A nanobody against a DUF306 domain-containing protein

The binder covers a surface made of beta strands and their connecting loops on a DUF306 domain-containing protein from Pseudomonadota. Leucine, isoleucine and phenylalanine side chains lie there among glutamines, glycines and an aspartate. The binder is a 117-residue nanobody that meets this surface mostly through CDR3, its third antigen-binding loop. Nothing here is measured: all structures and effects on binding are computed predictions.

Target sequence: MFNRTAKLTGMMILALMLTGCVSSGGIDPAVGNWNVVAVSALGTDEQTIVINNDMTGLLKAQGQDFTLRNVVSDSGALTFDVTFSIQGIDISAKFMGAIDGDAIKGELVTQFGNASVTGSRES

Starting nanobody: QVQLVESGGGLVQPGGSLRLSCAASRSEFRLLIMGWYRQAPGKERESVASHINADITKYADSVKGRFTISRDNAKNTVYLQMNSLKPEDTAVYYCTTLNPIFLRESWGQGTQVTVSS

Predicted structure:
């Protein structure tokens, strides 16, 4: 005995695709300056993540500013890319994490290892 | 900060060889990117060689086939074997490290290499 469920799948997929546009409302919870600690096999580092209203941003580390790319904030999830050129070597990193009120946590993923990231919104 | 101590510089005739050594102070040495830079008088500092990991090394075009970078993780030491030296290789040579996760650099004090007839 088989259930007939195929009809609902088509309609729901189309509706979800049409609602992919971002609705504006108050300030995105990811916007702000975030003081974080990153922990890896190579030690720890204190950094600042800056997310602007227009979904641009900076990673502040080692006294330098690194421009973020592909900043996406959706339902508390925050992801972005950053590429560093240093000593003639290109290093690519991806942050994957979450915002909950004034708390941030996630992981910075690189080809040389990962760092766990935790922190809070700057007062 | 990683402390770096270079040795092995000196005066050598064209066509000669030198081996530079650089000892590092950190036990996590095997995870660091190690490298050599040089600065000739009146010129900007330039990359010579990088030991990125066990599979990947990079060399400046001007030194390919003549210079070899290697490392000994048990001794926390990186080496630069310099063969077929030319007067244009005259420079202060700097050992470098890079923590590739946090982008921390350390630089040695430099060692003078002079290639002169």
């Amino acid at each position: 005995m088989f259930n007939r469920t195929a009809k609902l799948t088509g309609m729901m997929i189309l509706a979800l695709m049409l609602t992919g546009c971002v609705s504006s409302g108050g300030i995105d919870p990811a916007v702000g300056n975030w003081n974080v600690v990153a922990v890896s096999a190579l030690g720890t580092d204190e950094q600042t993540i800056v997310i602007n209203n227009d979904m641009t941003g900076l990673l502040k580390a080692q006294g330098q500013d690194f421009t973020l790319r592909n900043v996406v904030s959706d339902s508390g999830a925050l992801t972005f890319d950053v590429t560093f050129s240093i000593q003639g070597i290109d290093i690519s990193a991806k942050f994957m994490g979450a915002i909950d009120g004034d708390a941030i946590k996630g992981e910075l993923v690189t080809q040389f290892g990962n760092a766990s990231v935790t922190g809070s919104r700057e007062s | 900060q990683v402390q770096l101590v270079e040795s092995g510089g000196g005066l050598v005739q064209p066509g000669g060889s030198l081996r530079l050594s650089c000892a590092a102070s950190r036990s996590e040495f095997r995870l660091l990117i190690m490298g050599w830079y040089r600065q000739a008088p009146g010129k900007e500092r330039e990359s010579v060689a990088s030991h990125i990991n066990a599979d990947i090394t990079k060399y400046a075009d001007s030194v390919k086939g003549r210079f070899t970078i290697s490392r000994d993780n048990a001794k926390n030491t990186v080496y630069l074997q310099m063969n077929s030296l030319k007067p244009e290789d005259t420079a202060v040579y700097y050992c470098t490290t890079l923590n590739p996760i946090f982008l921390r650099e350390s630089w040695g004090q430099g060692t003078q290499v002079t290639v002169s007839s």

Residues are numbered sequentially along each chain, not by an antibody scheme. Every substitution is in the binder. Each candidate is built from and compared with the working design, the best so far, which at first is the starting nanobody.

Candidate 1 combines Leu31 to Val in CDR1 with Ile101 to Thr in CDR3. Leu31 rests on target Leu42, while Ile101 lies against target Ser40, Leu42, Phe112 and Gly113. The variant is predicted to be a severely compromised binder and is dropped. No reliable bound arrangement emerges. Both replacements are smaller and threonine is more polar, so hydrophobic cover around target Leu42 may suffer, though neither change can be blamed alone.

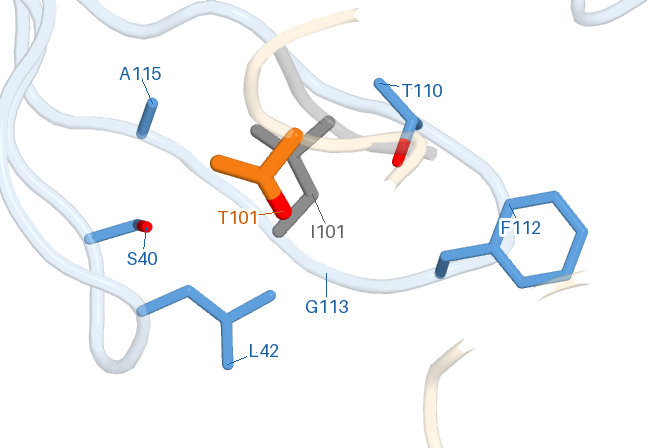
Ile101 to Thr near target Ser40, Leu42, Phe112 and Gly113, with the old side chain gray, the new one orange and target residues blue. Each close-up shows one of several predicted models, with close polar atoms joined by dashes; the text follows the consensus of the predictions, so the two can differ.

Candidate 2 changes Pro100 to Ile in CDR3, where the proline ring sits against target Phe112. For this binder, the substitution is expected to hinder binding greatly, and the working design stays. The nanobody's placement becomes uncertain. Isoleucine is amply hydrophobic, which suggests that proline supplies something more, perhaps a backbone restraint that shapes the loop.

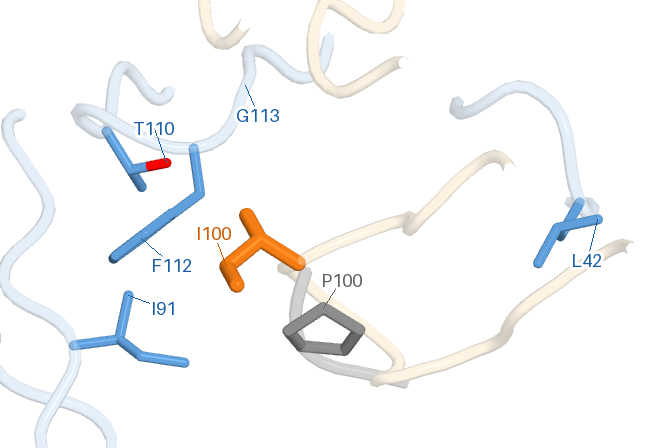
Pro100 to Ile beside target Leu42, Ile91 and Phe112.

Candidate 3 changes Glu28 to Ile in CDR1. The glutamate only grazes target Ala41 and Leu42. The substitution yields a binder predicted to grip the target about as firmly as the working design, and it is not adopted. Ile28 now leans on target Leu42, as does binder Pro100. Extra nonpolar contact at this probably exposed edge seems to be worth little.

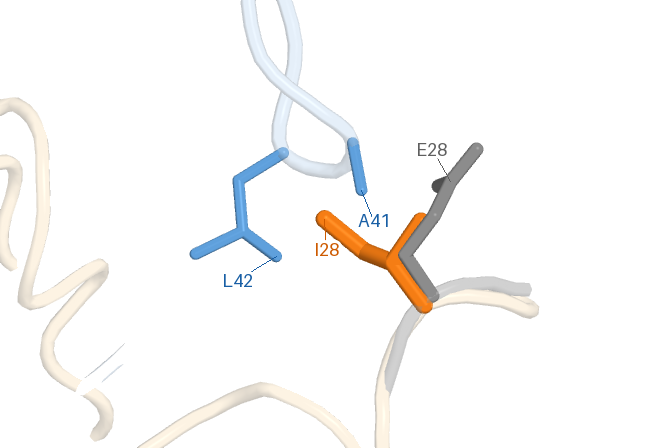
Glu28 to Ile next to target Ala41 and Leu42.

Candidate 4 pairs Asn99 to His with Ile101 to Leu, both in CDR3. Asn99 touches target Leu42, and Ile101 spans target Ser40, Leu42, Phe112 and Gly113. The predicted effect on binding is strongly negative, and the pair is discarded. The model finds no dependable way to dock it. A bulkier ring at 99 or different branching at 101 could upset the loop's fit.

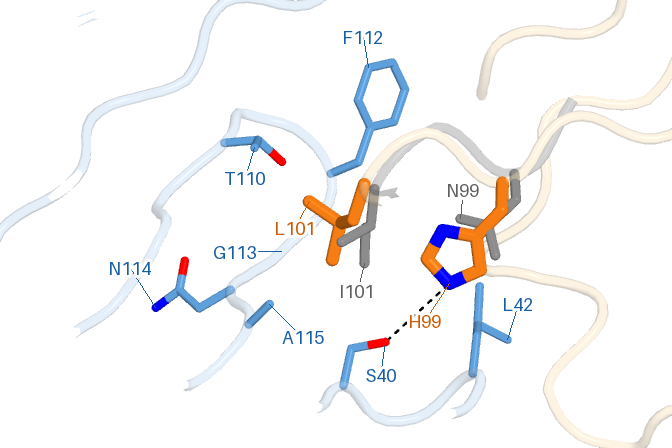
Asn99 to His and Ile101 to Leu near target Ser40, Leu42, Phe112 and Gly113.

Candidate 5 joins Leu31 to Val with Pro100 to Asp. The original residues contact target Leu42 and Phe112, respectively. With both applied, modelled binding is greatly reduced, so neither is kept. The complex has no well-defined geometry. Aspartate would remove the proline's restraint and bring a charge near an aromatic ring, but the shortened side chain at 31 may also contribute.

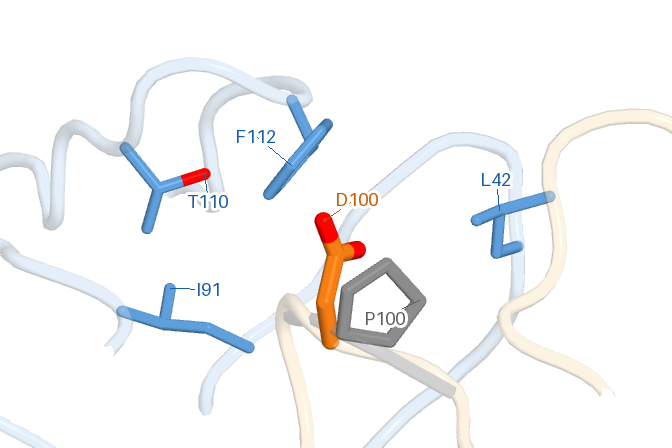
Pro100 to Asp near target Leu42, Ile91 and Phe112.

Candidate 6 carries Ile101 to Tyr and Arg104 to Lys. Ile101 occupies the patch between target Leu42 and Phe112. Arg104, also in CDR3, forms a salt bridge with target Asp45, hydrogen-bonds to the Thr44 backbone and touches Gln62. Following these substitutions, the modelled complex shows impaired binding, and they are set aside. Tyr101 keeps the isoleucine's contacts and adds a hydrogen bond to the backbone of target Phe112, but Lys104 touches only Gln62. The lost polar links are a plausible cause, since lysine has arginine's charge without its reach or its broad hydrogen-bonding group. The tyrosine's own effect is unresolved.

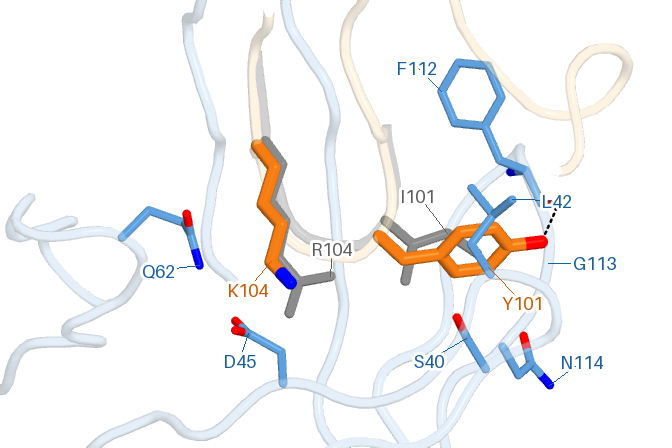
Ile101 to Tyr and Arg104 to Lys among target Leu42, Asp45, Gln62 and Phe112.

Candidate 7 changes Pro100 to Gln, replacing the ring that meets target Phe112. The variant behaves in the model as a compromised binder and is not retained. Gln100 still touches target Phe112 and also reaches Leu42, so lost contact does not explain the decline. As with isoleucine, the likelier cost is the loss of proline's rigidity.

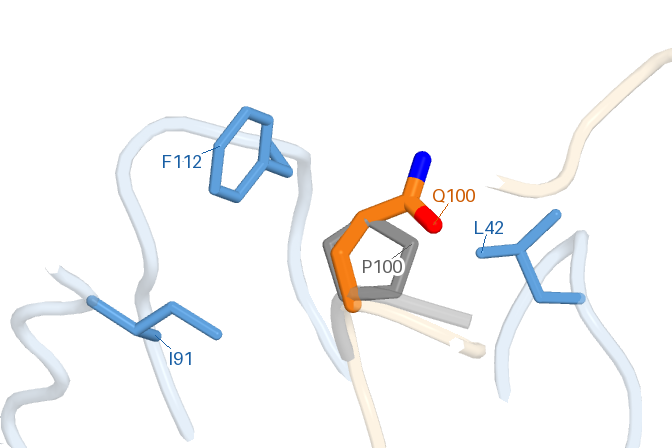
Pro100 to Gln beside target Leu42, Ile91 and Phe112.

Candidate 8 combines Ile101 to Leu with Glu105 to Arg. Ile101 lies against target Ser40, Leu42, Phe112 and Gly113, while Glu105 in CDR3 touches target Ile86 and hydrogen-bonds to Gln87. For this binder, the pair is predicted to hinder binding severely, and it is rejected. No trustworthy complex results. Arginine turns a hydrogen-bond acceptor into a longer, oppositely charged donor, which may not suit target Gln87, although Leu101 is equally suspect.

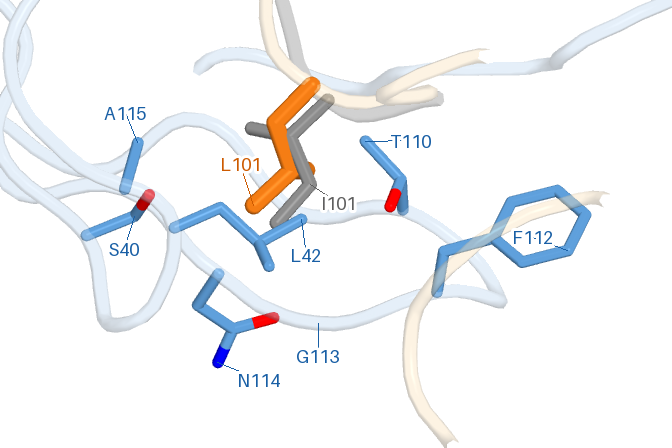
Ile101 to Leu near target Ser40, Leu42, Phe112 and Ala115.

Candidate 9 changes Ile33 to Phe in CDR1. The isoleucine nestles against target Ile89 and Phe112. This yields a binder expected to grip less firmly, so Ile33 stays. The new ring contacts target Ile91 and Phe112 but leaves Ile89, and binder Leu32 meets target Leu42. Meanwhile binder Ile52 loses target Phe112, Tyr37 stops packing against target Gln87, and the Thr97 backbone loses its hydrogen bond to that glutamine. The larger side chain apparently shifts its neighbors out of place.

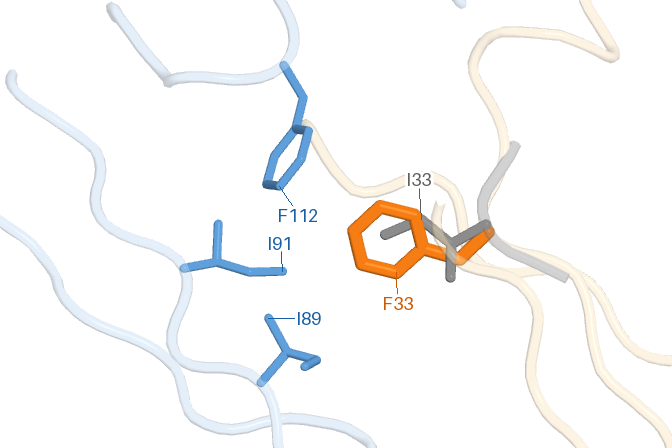
Ile33 to Phe against target Ile89, Ile91 and Phe112.

Candidate 10 pairs Lys58 to Met in CDR2 with Ile101 to Leu. Lys58 hydrogen-bonds to the backbone of target Gly88, and Ile101 covers the patch by target Leu42 and Phe112. The computed effect on binding is strongly negative, and the working design stands. The binding mode is left unresolved. Methionine cannot donate the lysine's hydrogen bond. Leu101 has now appeared in three poor candidates, which casts suspicion on it, though each also had another substitution.

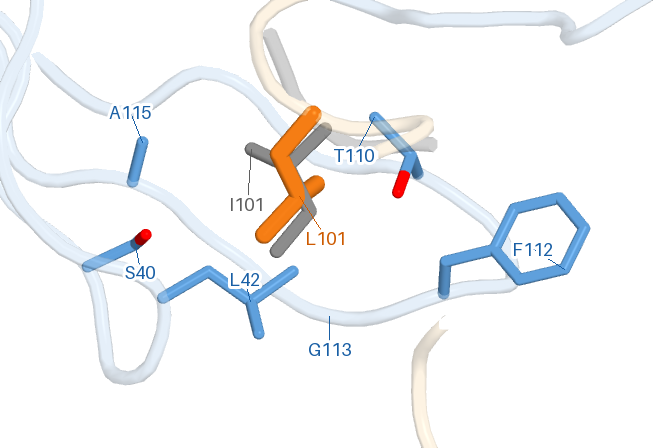
Ile101 to Leu with target Ser40, Leu42, Phe112 and Gly113.

Candidate 11 carries Pro100 to Leu and Phe102 to Met. Pro100 meets target Phe112, and Phe102 in CDR3 spreads over target Ala38, Ser40, Gly43, Thr44, Asp45 and Ala115. With these applied, binding is expected to be sharply reduced, and both are dropped. The nanobody cannot be positioned with any certainty. Given the earlier results at 100, losing proline could suffice, so little is learned about methionine.

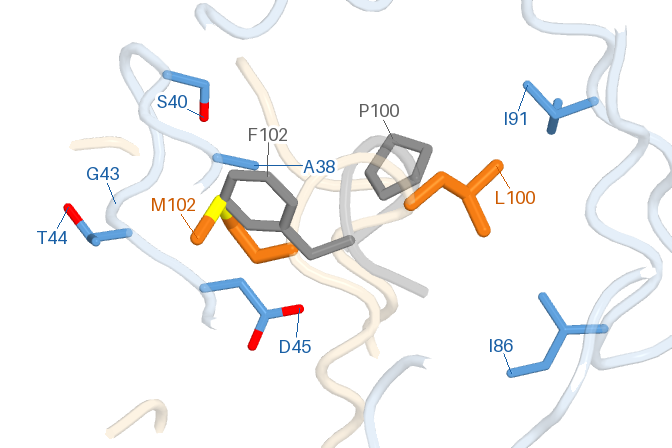
Pro100 to Leu and Phe102 to Met near target Ala38, Ser40, Gly43, Thr44 and Asp45.

Candidate 12 combines Glu28 to Lys with Phe102 to Leu. Glu28 just brushes target Ala41 and Leu42, and Phe102 covers the strand surface around target Gly43. Following these substitutions, the complex shows improved predicted binding, and this becomes the working design. Lys28 hydrogen-bonds to the backbone of target Ala41, while Leu102 keeps a smaller footprint on target Gly43, Thr44 and Asp45. Binder Arg26 gains a hydrogen bond to the backbone of target Leu42, and binder Leu32 meets that residue as Ile101 leaves it. The smaller side chain may let CDR1 settle closer, or the lysine may draw it in; the two cannot be separated.

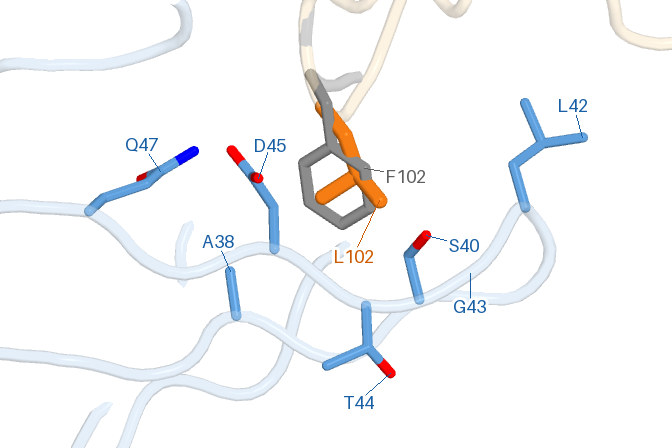
Phe102 to Leu over target Ser40, Gly43, Thr44 and Asp45.

Candidate 13 changes Leu103 to Trp in CDR3, where leucine contacts target Phe66 and Phe84. The variant is predicted to be roughly equivalent to the working design and is not carried forward. Tryptophan keeps those partners and extends to target Val82, Thr83, Ile91 and Ala93. However, binder Thr97 and Glu105 lose their hydrogen bonds to target Gln87. The hydrophobic hollow seems roomy, but filling it may cost as much nearby as it gains.

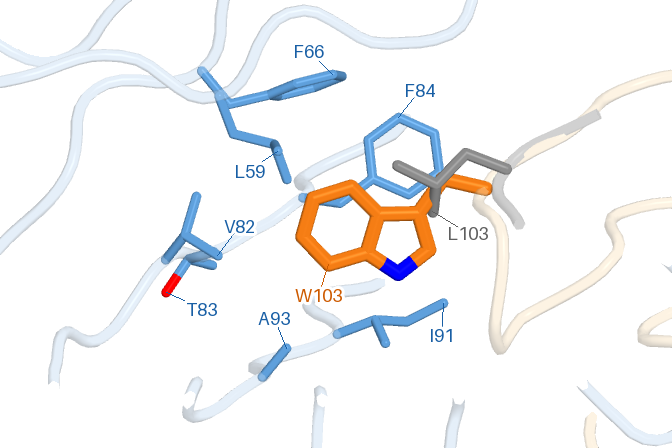
Leu103 to Trp among target Phe66, Val82, Phe84, Ile91 and Ala93.

Candidate 14 pairs Leu102 to Asn with Leu103 to Tyr. The first leucine lies on target Gly43, Thr44 and Asp45, the second on target Phe66 and Phe84. For this binder, the pair greatly hinders modelled binding and is discarded. Asn102 retains only target Asp45, and Tyr103 trades target Phe66 for Ile86. Binder Asn99 loses a hydrogen bond that it makes to the backbone of target Leu42 in the working design. New hydrogen bonds from binder Thr96 to target Gln87 and Arg104 to target Gln62 do not compensate. Since tryptophan fits at 103, added polarity at either position is a likelier problem than bulk.

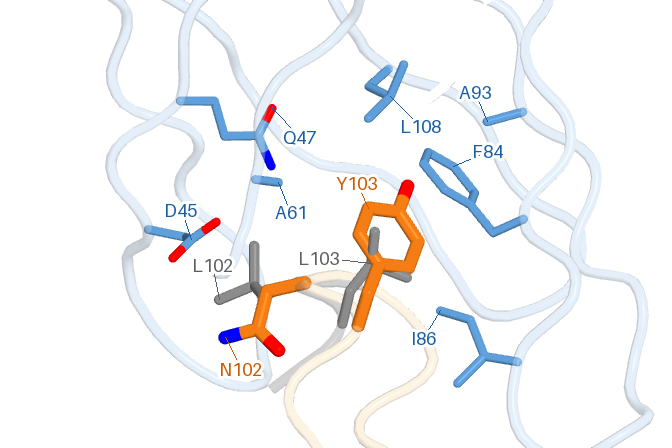
Leu102 to Asn and Leu103 to Tyr near target Asp45, Phe84 and Ile86.

Candidate 15 combines Leu31 to Tyr with Leu102 to Phe, the starting residue there. Leu31 touches target Leu42, and Leu102 touches target Gly43, Thr44 and Asp45. The pair yields a binder predicted to grip far less firmly, and both leucines stay. Tyr31 still meets target Leu42 and Phe102 adds Ala38, but binder Arg26 and Asn99 lose their hydrogen bonds to the backbone of target Leu42. One or both rings may crowd this target loop.

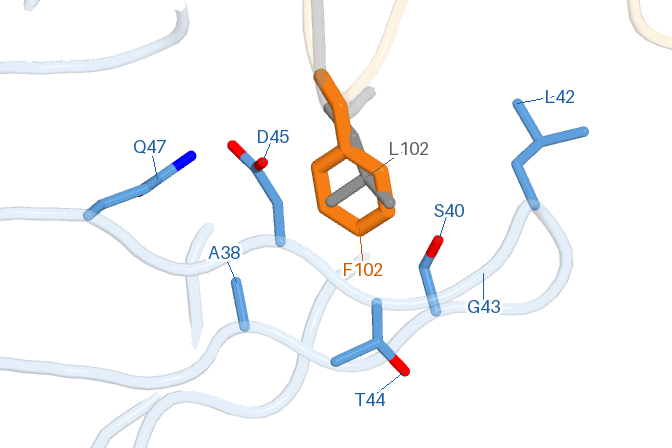
Leu102 to Phe over target Ala38, Gly43, Thr44 and Asp45.

Candidate 16 changes Lys58 to Ile. The lysine donates a hydrogen bond to the backbone of target Gly88. The predicted effect on binding is negative, so Lys58 remains. Ile58 makes no persistent contact with the target, probably because a short nonpolar side chain can neither reach nor bond to that backbone.

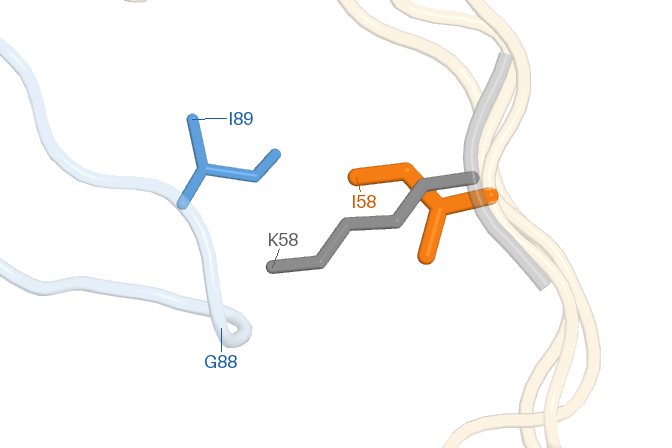
Lys58 to Ile near target Gly88 and Ile89.

Candidate 17 joins Leu32 to Tyr in CDR1 with Asn99 to Asp. Both original residues touch target Leu42, and Asn99 also hydrogen-bonds to its backbone. With these applied, predicted binding is enhanced, and both enter the working design. Tyr32 and Asp99 remain against target Leu42, although the hydrogen bond disappears. Binder Lys28 now packs there too, and Leu102 extends to target Ala38 and Ser40. A snugger overall fit may explain the gain, with neither substitution individually credited. That hydrogen bond is evidently dispensable in this setting.

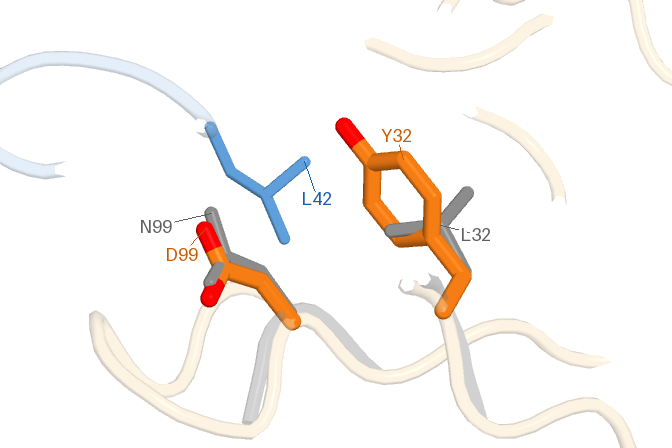
Leu32 to Tyr and Asn99 to Asp around target Leu42.

Candidate 18 changes Thr96 to Ile at the base of CDR3. The threonine makes only glancing contact with target Gln87. Following the substitution, the modelled complex shows impaired binding, and the threonine is kept. Ile96 lies against target Gln87, while the backbone of binder Thr97 loses its hydrogen bond to it. The new contact apparently fails to offset the disturbance.

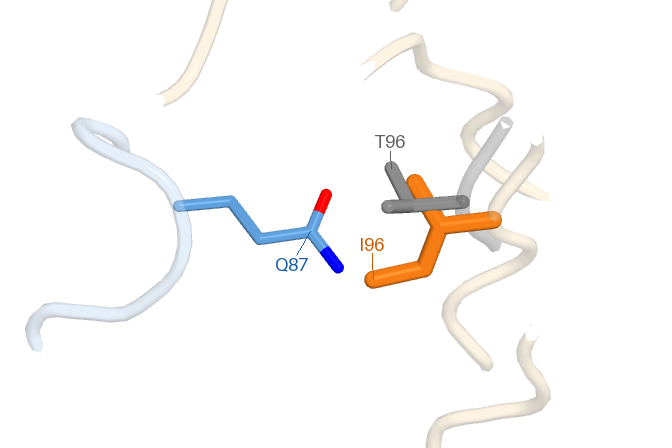
Thr96 to Ile beside target Gln87.

Candidate 19 changes Thr96 to Leu, again replacing a side chain that scarcely reaches target Gln87. The variant is predicted to be an improved binder and becomes the working design. Leu96 packs against target Gln87, and so does binder framework residue Trp107. The hydrogen bond from binder Thr97 is lost here too, as is that from Arg26 to target Leu42, so losing the Thr97 bond cannot alone explain the isoleucine result. Leucine branches farther from the backbone, which may let it and Trp107 enclose the glutamine more comfortably.

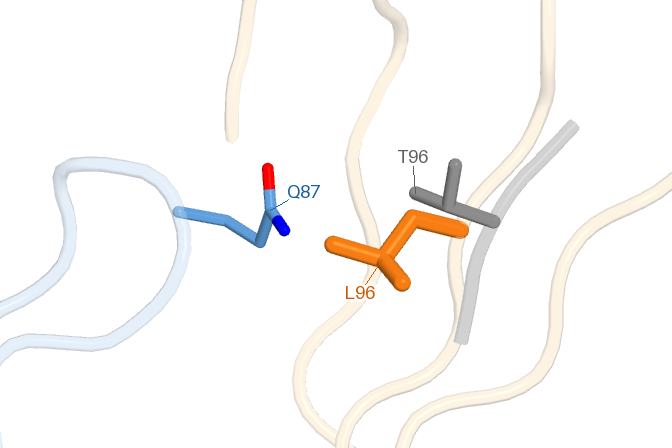
Thr96 to Leu beside target Gln87.

Candidate 19 is the best design overall, with a confidently modelled interface and far better predicted binding than the start. It carries Glu28 to Lys, Leu32 to Tyr, Thr96 to Leu, Asn99 to Asp and Phe102 to Leu.

Final nanobody: QVQLVESGGGLVQPGGSLRLSCAASRSKFRLYIMGWYRQAPGKERESVASHINADITKYADSVKGRFTISRDNAKNTVYLQMNSLKPEDTAVYYCLTLDPILLRESWGQGTQVTVSS

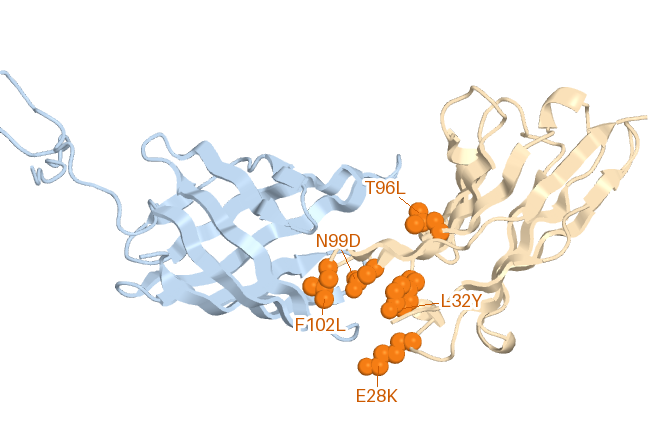
The whole final complex, with the target pale blue, the binder pale orange and side chains that differ from the start as orange spheres.

The predictions favor a binder that surrounds the target's two exposed loop residues, Leu42 and Gln87. Around Leu42, the preferred binder set is Lys28, Leu31, Tyr32 and Asp99, with the lysine also bonding to the backbone of target Ala41. Around Gln87, they favor hydrogen bonds from binder Tyr37 and Glu105 and packing from Leu96 and Trp107. Binder Lys58 is preferred to isoleucine, although its bond to target Gly88 is not evident in the final model.

Between these loops, the predictions favor a shape-matched hydrophobic surface. Binder Ile33 and Ile52 cover target Ile89 and Phe112, rigid Pro100 and branched Ile101 also meet Phe112, and Leu98 meets target Ile86. Leu102 lies along the strand around target Gly43, and Leu103 faces target Phe66 and Phe84, where tryptophan is tolerated without gain. Binder Arg104 supplies the salt bridge to target Asp45.

The clearest things to avoid in the binder, according to the predictions, are replacing Pro100, enlarging Ile33 to phenylalanine and placing isoleucine at 58 or 96. Changes to Leu31, Ile101, Arg104 or Glu105, and polar residues at 102 and 103, are also disfavored, though only on evidence from paired substitutions. Added contact alone is a poor guide, because it counts for little when the surrounding fit suffers.